# Mutations in an antibody Fv against a DUF3846 domain-containing protein

The target was a DUF3846 domain-containing protein, or possibly one domain of it. Its site spanned helices, strands and loops, with acidic side chains lying beside hydrophobic patches.

Target sequence: MKLYEVGCIVKDVQPKNGEKISLEEAQALVDGYVELVHLNDDNILLCDEEGLLKHKPINTLATIQARGLGWKGSYLVGSVLFLKDKEF

Starting Fv: VH: EVQLVQSGAEVKKPGASVKVSCKASGYSVTEHATHWVRQAPGQGLEWIGGIEARNGRTYYRRKFQGRVTMTADTSTSTVYMELSSLRSEDTAVYYCARLVVGIYGNKDKESYWGQGTLVTVSS VL: DVQVTQSPSSLSASVGDRVTITCRSSQSLDDPDGLFTISWYLHKPGKAPQLLIYDISIRASGVPDRFSGSGSGTDFTLTISSLQPEDFATYYCLQVSPGTITFGQGTKVEIK

Backbone model:
Amino acid sequence: MKLYEVGCIVKDVQPKNGEKISLEEAQALVDGYVELVHLNDDNILLCDEEGLLKHKPINTLATIQARGLGWKGSYLVGSVLFLKDKEF
Amino acid sequence: EVQLVQSGAEVKKPGASVKVSCKASGYSVTEHATHWVRQAPGQGLEWIGGIEARNGRTYYRRKFQGRVTMTADTSTSTVYMELSSLRSEDTAVYYCARLVVGIYGNKDKESYWGQGTLVTVSS
Amino acid sequence: DVQVTQSPSSLSASVGDRVTITCRSSQSLDDPDGLFTISWYLHKPGKAPQLLIYDISIRASGVPDRFSGSGSGTDFTLTISSLQPEDFATYYCLQVSPGTITFGQGTKVEIK
């Protein structure tokens, strides 16, 4: 699974326990409570459900990646975790 | 079943403080932000602020900055809102709530509100 | 500072009427940096507010099909296609913007 941070930074992330990331781990990575968005081909993304209210910066690279996977929204903000549905 | 249960009605004198509790059941307050909204008699709804109980981070509307403090007890899944230096215009019903504030979701959403706490400020 | 202006402040209607309530934002979704969303709530005296519509047009869980939301630019509407007896209430729009949440003033829908 890949963490997209603001500023065009992409990191590989491994769950602490097995193949599935926990809610607590996901919350720490996105720095907030998790919003789940379904994408194409069993892909999902996780982001801060209150990122808009918190004025988190637009994540341009994550926005492009999500659109490449079928997302139809305007912009993603803050850190975004991309993974497979089965991994969460 | 998700529920938010608030503490009972309060009567206060001007200059006092009030602390309202909000206990979540059916989930932990560390899983979703808690917001506070009030309604004065004959007035509309007014957002006060919110708290992320997981890390203690708070966000206050500028109007209330310096008079409001939000805290959490994660062991009891309870959020508190304290409003100080009370005035007669602070007389209102105070609600805690889980609001829908995201724009990315594609699942059914619902807001959850406490029953409200009447705070009366009178001399 | 973000403002959202709701109109009308009140209206009288009969069961079966089509009702339209408008919110106007001080920000525009047409602007390059216009990033916000609009929700709609129903509020009855002595009860907690109830979410009707979020993200401009999406009905909340359990909300009947007679409620719909729409809008773009600065103008957003809640429509009740056929008013029912349980729909007499005060309606609020809510704007979520960077840094703030703003309620409209409310629209009281009364029986004619």

All structures and binding outcomes here were computed, and none was measured in a laboratory. Antibody residues are labelled heavy or light and numbered sequentially along each chain.

In the starting design, CDR-H1 and CDR-H2 gathered around target Tyr33, while CDR-H3 reached target Glu35, Glu50 and a patch including Cys47 and Leu76. The light chain covered target Leu52, Leu53 and His55. Each variant was made from, and compared with, the best design so far.

## Heavy Gly105Arg and Lys109Tyr

Heavy Gly105Arg with Lys109Tyr was predicted to weaken binding. Both original residues engaged target Glu35, the glycine through a backbone hydrogen bond and the lysine through a salt bridge. Arginine found no lasting partner and tyrosine merely rested against the glutamate, probably a poor trade for polar bonds to a carboxylate. The starting design stayed.

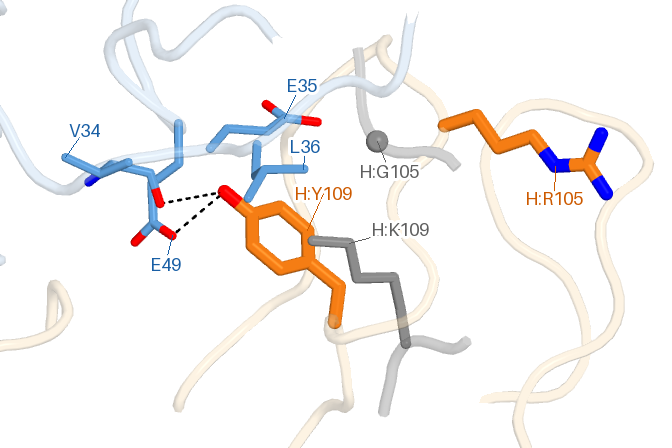
Heavy Lys109Tyr and Gly105Arg near target Glu35 and Glu49, with old side chains gray, new ones orange and target residues blue. In every panel, a dashed line is a polar contact in that particular model; only those that persist from model to model count as bonds in the text.

## Heavy Tyr104His and Asn106Thr

Predicted affinity was higher with heavy Tyr104His and Asn106Thr. The tyrosine had packed against target Glu35, Val37, Cys47 and Leu76. Histidine gave up target Val37 and Leu76 but touched Glu49, hydrogen-bonded to Glu35 and made a backbone hydrogen bond to Trp71. Threonine packed against and hydrogen-bonded to target Glu35, which asparagine had only grazed. Better pairing of that carboxylate may explain the gain, and both mutations were carried forward.

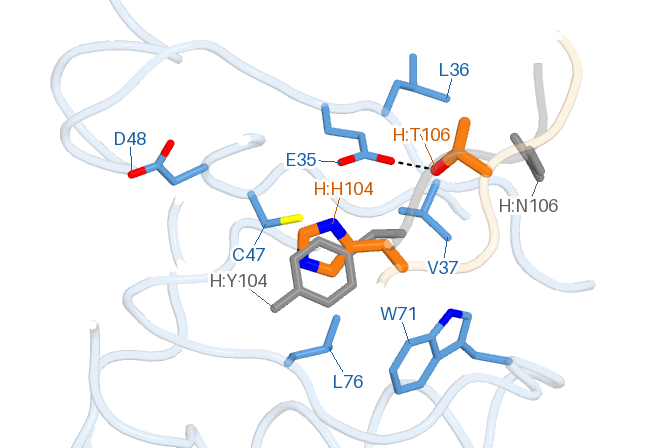
Heavy Tyr104His and Asn106Thr with target Glu35, Val37, Cys47 and Trp71.

## Heavy Arg54Tyr, Arg57Glu and Lys109Ala

The variant carrying heavy Arg54Tyr, Arg57Glu and Lys109Ala was predicted to bind more weakly. Heavy Tyr54 held on to target Tyr33 but lost the arginine's salt bridge to Asp31 and its packing against Gln27 and Gly32. Alanine removed the bridge that heavy Lys109 was then making to target Glu49. Heavy Glu57 turned repulsion from target Lys54 into a salt bridge, apparently too little compensation. None was kept.

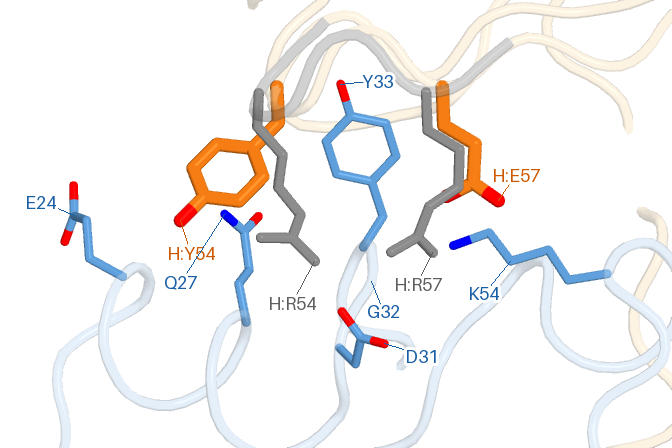
Heavy Arg54Tyr and Arg57Glu beside target Gln27, Asp31, Tyr33 and Lys54.

## Heavy Ala33Gly, Tyr59Ala and Val101Gln

Together, heavy Ala33Gly, Tyr59Ala and Val101Gln were expected to hurt binding. Shortening the side chains at heavy positions 33 and 59 removed packing against target Tyr33 and Lys54, respectively. Glutamine retained the valine's contact with target Glu50 and added a hydrogen bond. The lost packing may have outweighed this and the contacts gained elsewhere, and the set was dropped.

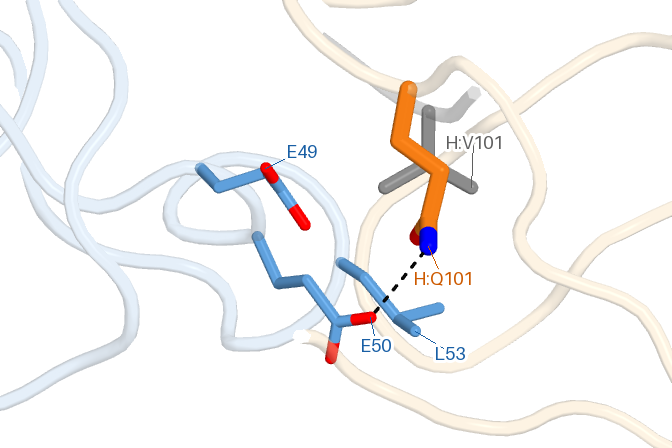
Heavy Val101Gln with target Glu49, Glu50 and Leu53.

## Heavy His104Tyr, Lys107Pro and Asp108Gly

Heavy His104Tyr, Lys107Pro and Asp108Gly were predicted to stabilize the complex. Tyrosine lost the histidine's hydrogen bond to target Glu35, but added packing against Trp71 and Leu76 and a hydrogen bond to the Asp48 backbone, a bond the starting tyrosine had lacked. Heavy Ile103 also settled against target Leu52. Heavy positions 107 and 108 had no persistent target contact before or after, so any contribution probably came through loop shape. All three were kept.

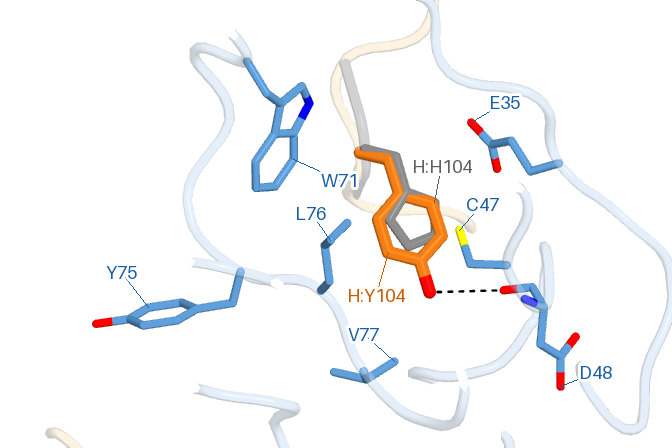
Heavy His104Tyr among target Glu35, Cys47, Asp48, Trp71 and Leu76.

## Heavy Thr106Val and light Gly99Gln

Predicted affinity hardly moved with heavy Thr106Val and light Gly99Gln. Valine exchanged the threonine's hydrogen bond to target Glu35 for packing against Glu35 and Val37. Light Gln99 preserved the glycine's bond to target Leu53, which ran between backbones and needed no side chain. Neither mutation was adopted.

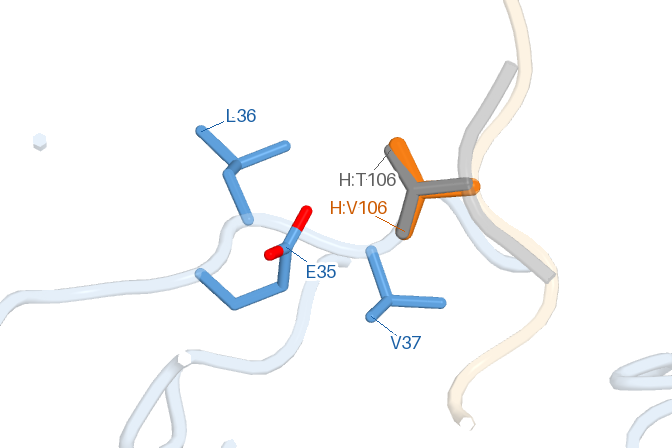
Heavy Thr106Val next to target Glu35, Leu36 and Val37.

## Heavy Glu52Lys, light Pro98Glu and light Gly99Ala

Combining heavy Glu52Lys with light Pro98Glu and Gly99Ala was predicted to weaken binding greatly. At heavy position 52, the salt bridge switched from target Lys54 to Glu50. Light Glu98 lay against target Leu53 and Lys54 instead of the proline's partners, Leu52 and His55, and light Ala99 lost the backbone bond to target Leu53. A disturbed CDR-L3 fit is plausible, though the charge reversal could share the blame. The variant was discarded.

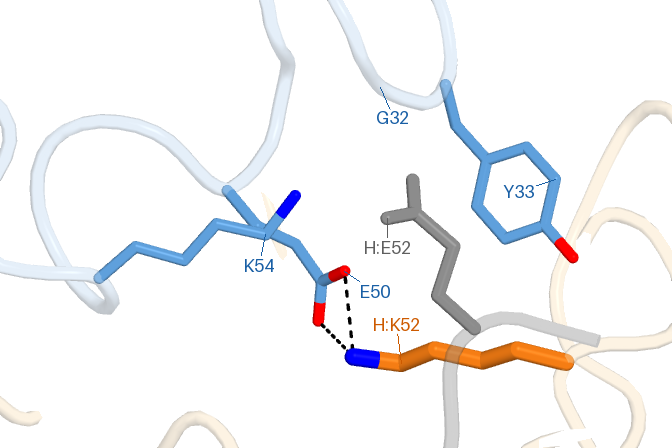
Heavy Glu52Lys with target Tyr33, Glu50 and Lys54.

## Light Pro98Thr

On its own, light Pro98Thr gave lower predicted affinity. Proline had packed against target Leu52 and His55, whereas threonine reached only His55. The rigid, nonpolar ring probably both suited the leucine and held the loop in shape. Proline stayed.

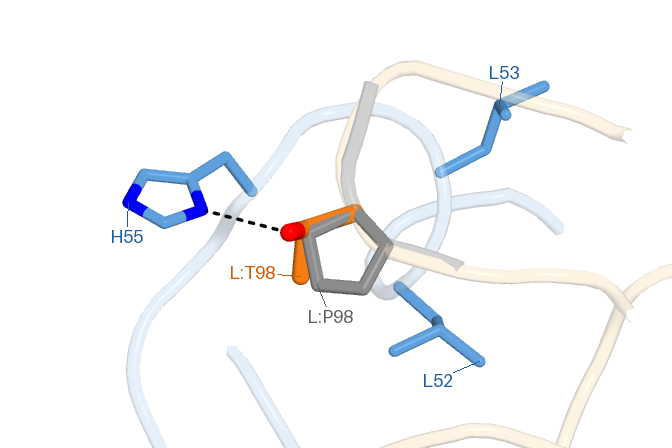
Light Pro98Thr beside target Leu52, Leu53 and His55.

## Heavy Glu31Asn and Arg57Glu

Heavy Glu31Asn with Arg57Glu left predicted binding about the same. Either residue at heavy position 31 only skimmed the target. Heavy Glu57 lost the arginine's salt bridge to target Asp31 but also removed a positive charge near target Lys54, effects that may have cancelled. The best design so far was unchanged.

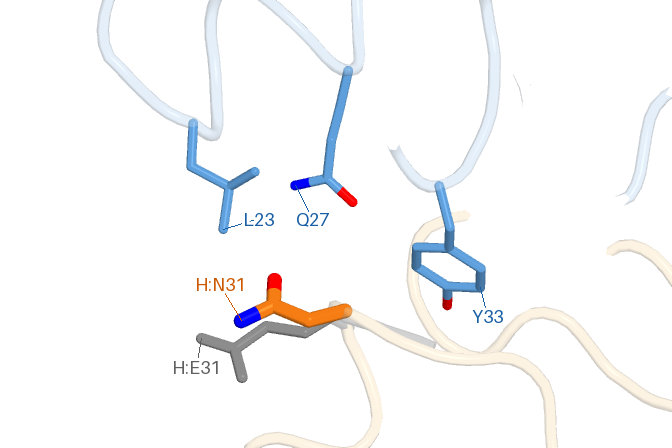
Heavy Glu31Asn near target Leu23, Gln27 and Tyr33.

## Heavy Lys109Asn and light Pro98Ile

With heavy Lys109Asn and light Pro98Ile, the Fv was predicted to bind far more weakly. Asparagine lost the lysine's packing and salt bridge with target Glu35, while isoleucine kept the proline's contacts with target Leu52 and His55. Hydrogen bonds from heavy His32 to target Glu49 and from heavy Tyr104 to the target Asp48 backbone also disappeared. The missing charge is a reasonable suspect, but losing proline's rigidity could have mattered too. Both were rejected.

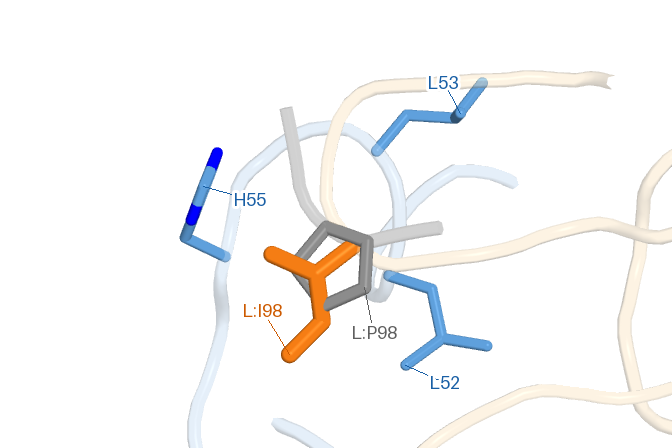
Light Pro98Ile with target Leu52, Leu53 and His55.

## Heavy Arg57Glu

Alone, heavy Arg57Glu was expected neither to help nor to hurt. The salt bridge to target Asp31 and the repulsion from target Lys54 again vanished together, and glutamate only brushed that lysine. This supported the idea that arginine's benefit and cost were roughly balanced. Arginine was retained.

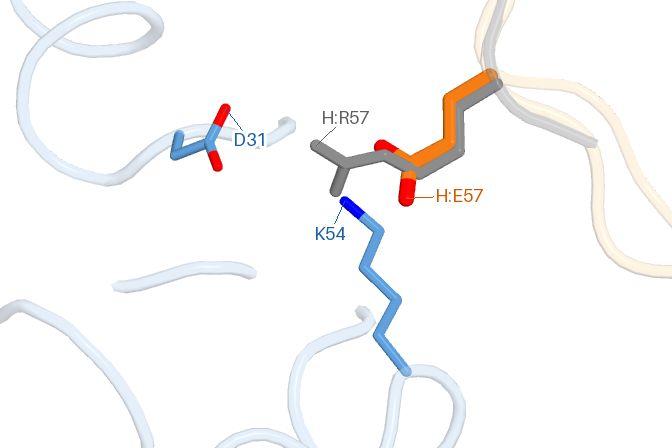
Heavy Arg57Glu with target Asp31 and Lys54.

## Heavy Lys109Pro and light Ser97Asn

Heavy Lys109Pro plus light Ser97Asn was predicted to destabilize the complex severely. Proline offered nothing in place of the lysine's salt bridge and packing with target Glu35, and heavy Tyr104 lost its bond to the target Asp48 backbone. Light position 97 remained at the fringe of target Leu52 and Leu53. The contacts suggested trouble in CDR-H3, although neither mutation was tested alone. Neither was kept.

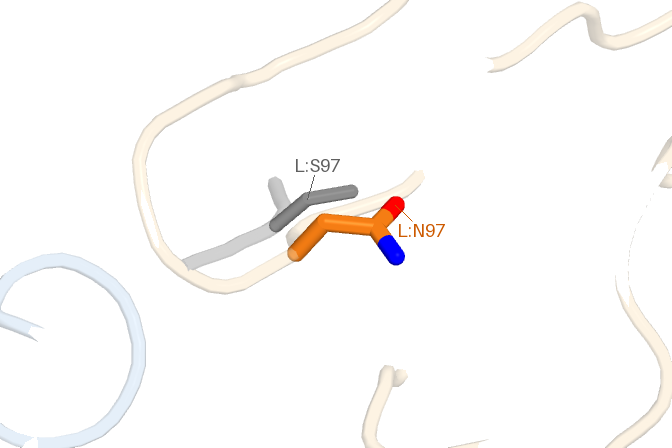
Light Ser97Asn, with no target residue near enough to be drawn.

## Heavy His32Gln and Thr106Tyr

Predicted affinity was much lower for heavy His32Gln with Thr106Tyr. Glutamine failed to reproduce the histidine's hydrogen bond to target Glu49. Tyrosine gave up the threonine's bond to target Glu35 and lay against Leu36 and His38. Heavy Tyr104 also lost its hydrogen bonds to target Asp48 and Trp71, perhaps because the bulky new ring displaced the loop. The pair was set aside.

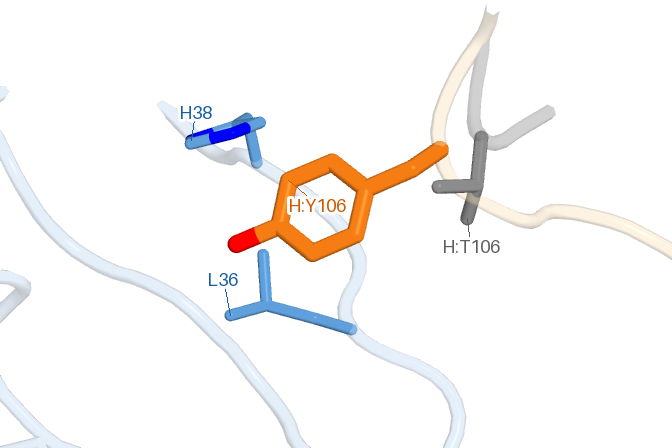
Heavy Thr106Tyr near target Leu36 and His38, with the old binder overlaid on the new pose.

## Heavy Leu99His and Tyr104Phe

Heavy Leu99His and Tyr104Phe were expected to hurt binding badly. Phenylalanine packed against the same residues as tyrosine but had no hydroxyl to offer the target Asp48 backbone, and its own backbone bonded to target Glu35 instead of Trp71. Heavy position 99 scarcely met the target either way, though histidine might have upset the base of the loop. Heavy Arg54 and Arg57 also lost their bridges to target Asp31. Neither mutation went forward.

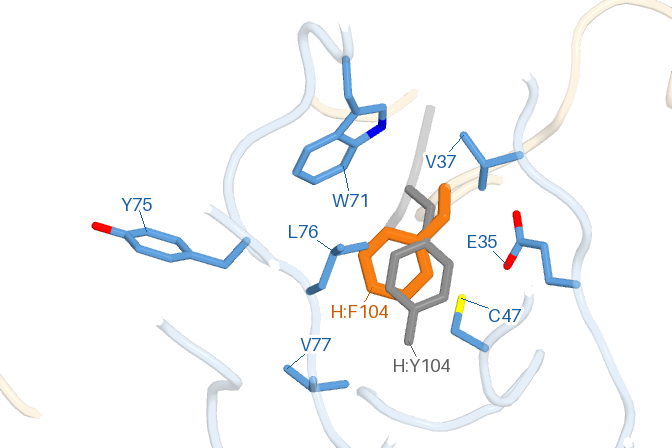
Heavy Tyr104Phe among target Glu35, Cys47, Trp71 and Leu76.

## Heavy Gly102Ser

Heavy Gly102Ser was predicted to strengthen binding. Glycine had only grazed target Glu35 and Glu49, whereas serine hydrogen-bonded to the former and packed against the latter. A small hydroxyl seems well suited to this acidic spot, supplying a donor with little bulk. Elsewhere, heavy Thr30 gained a backbone bond to target Gln27, and heavy Tyr104 lost its packing against target Trp71. Serine was carried forward.

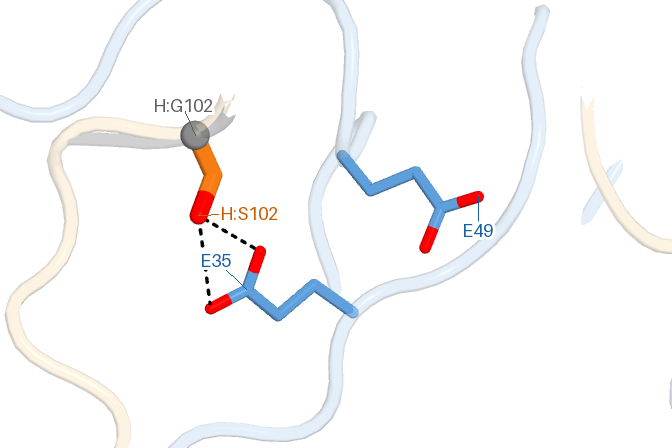
Heavy Gly102Ser with target Glu35 and Glu49.

## Heavy Ala33His and Thr106Lys

The variant with heavy Ala33His and Thr106Lys was predicted to bind much more weakly. Histidine kept the alanine's packing against target Tyr33 and added packing and hydrogen bonds with Glu50 and Lys54. Lysine touched target Glu35 but traded the threonine's hydrogen bond there for one to the Leu36 backbone. These contacts did not explain so large a drop, although crowding is possible. The smaller residues stayed.

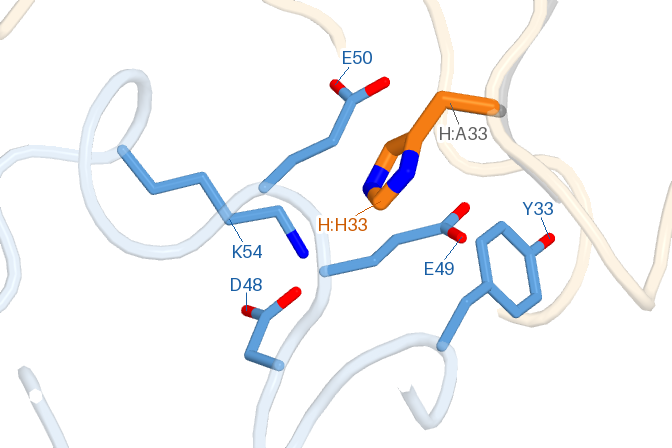
Heavy Ala33His beside target Tyr33, Glu50 and Lys54.

## Heavy Thr106Val

By itself, heavy Thr106Val left predicted affinity essentially unchanged. Packing against target Glu35 and Val37 again replaced the hydrogen bond to Glu35. Valine and threonine share a compact, branched shape, which may have mattered more here than the hydroxyl. Threonine remained.

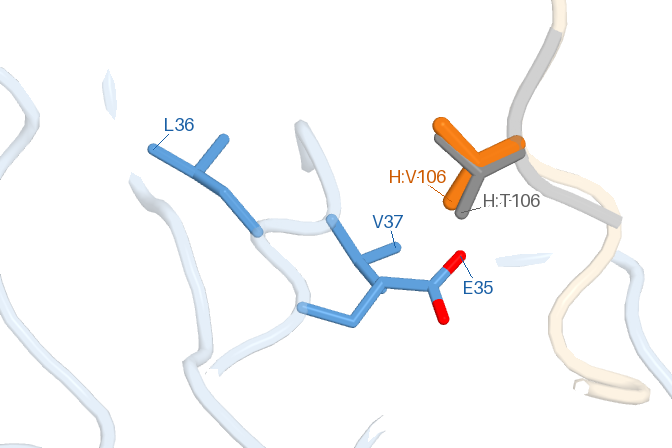
Heavy Thr106Val alongside target Glu35, Leu36 and Val37.

## Heavy Tyr104Trp and Thr106Val

Pairing heavy Tyr104Trp with Thr106Val was predicted to weaken binding. Tryptophan retained the hydrogen bonds to target Asp48 and Trp71 and most of the packing, except against Asp48. Valine once more swapped its predecessor's hydrogen bond for packing against target Glu35 and Val37. Since valine alone had been neutral, the larger ring probably fitted less well, at least in this pairing. Neither was adopted.

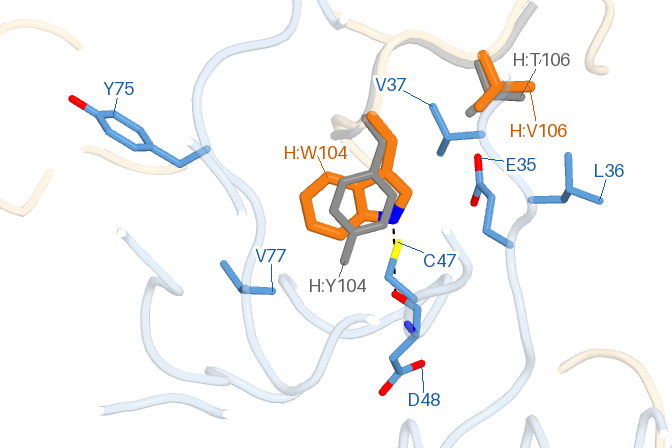
Heavy Tyr104Trp and Thr106Val with target Glu35, Val37, Cys47 and Asp48.

## The final design

The best design overall was the heavy Gly102Ser variant, which also carried heavy Asn106Thr, Lys107Pro and Asp108Gly. Heavy position 104 had returned to its starting tyrosine. With changes confined to CDR-H3, this design was predicted to bind far more tightly than the start, and its interface was modelled with confidence.

Final Fv: VH: EVQLVQSGAEVKKPGASVKVSCKASGYSVTEHATHWVRQAPGQGLEWIGGIEARNGRTYYRRKFQGRVTMTADTSTSTVYMELSSLRSEDTAVYYCARLVVSIYGTPGKESYWGQGTLVTVSS VL: DVQVTQSPSSLSASVGDRVTITCRSSQSLDDPDGLFTISWYLHKPGKAPQLLIYDISIRASGVPDRFSGSGSGTDFTLTISSLQPEDFATYYCLQVSPGTITFGQGTKVEIK

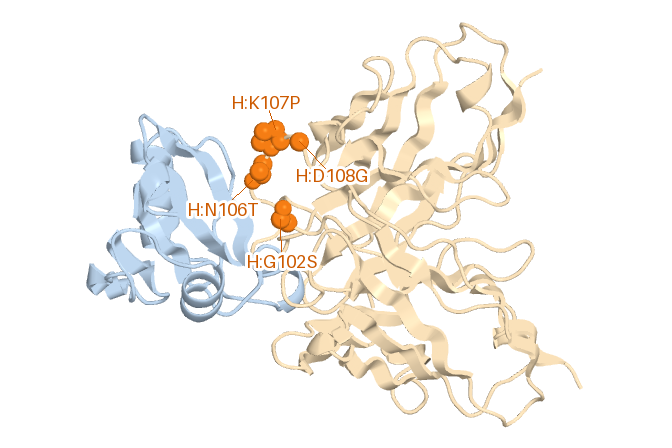
The whole final complex, with the target pale blue, the binder pale orange and side chains that differ from the start as orange spheres.

## What this target wants from a binder

The predictions favored hydrogen-bond donors and a positive charge around target Glu35, supplied by heavy Ser102, Thr106 and Lys109. Serine helped on its own, and every variant replacing the lysine fared worse, though always with other mutations present. Heavy position 106 accepted compact threonine or valine, while variants with tyrosine or lysine there did far worse.

At heavy position 104, the models favored tyrosine, packed against target Cys47, Leu76 and Val77 and bonded to the Asp48 backbone. Several of the largest predicted losses coincided with losing that bond. Heavy Pro107 and Gly108 may have helped position the ring.

Elsewhere, the favored interface kept small heavy Ala33 against target Tyr33, heavy His32 bonded to target Glu49, and heavy Glu52 and Arg54 paired with target Lys54 and Asp31. Heavy position 57 tolerated either charge. Target Leu52 and Leu53 were met by nonpolar light-chain residues, including Pro98, and by the backbone of light position 99.

The predictions argued against stripping polar partners from the target's acidic residues without compensation, replacing light Pro98, or enlarging compact interface residues merely to add contacts.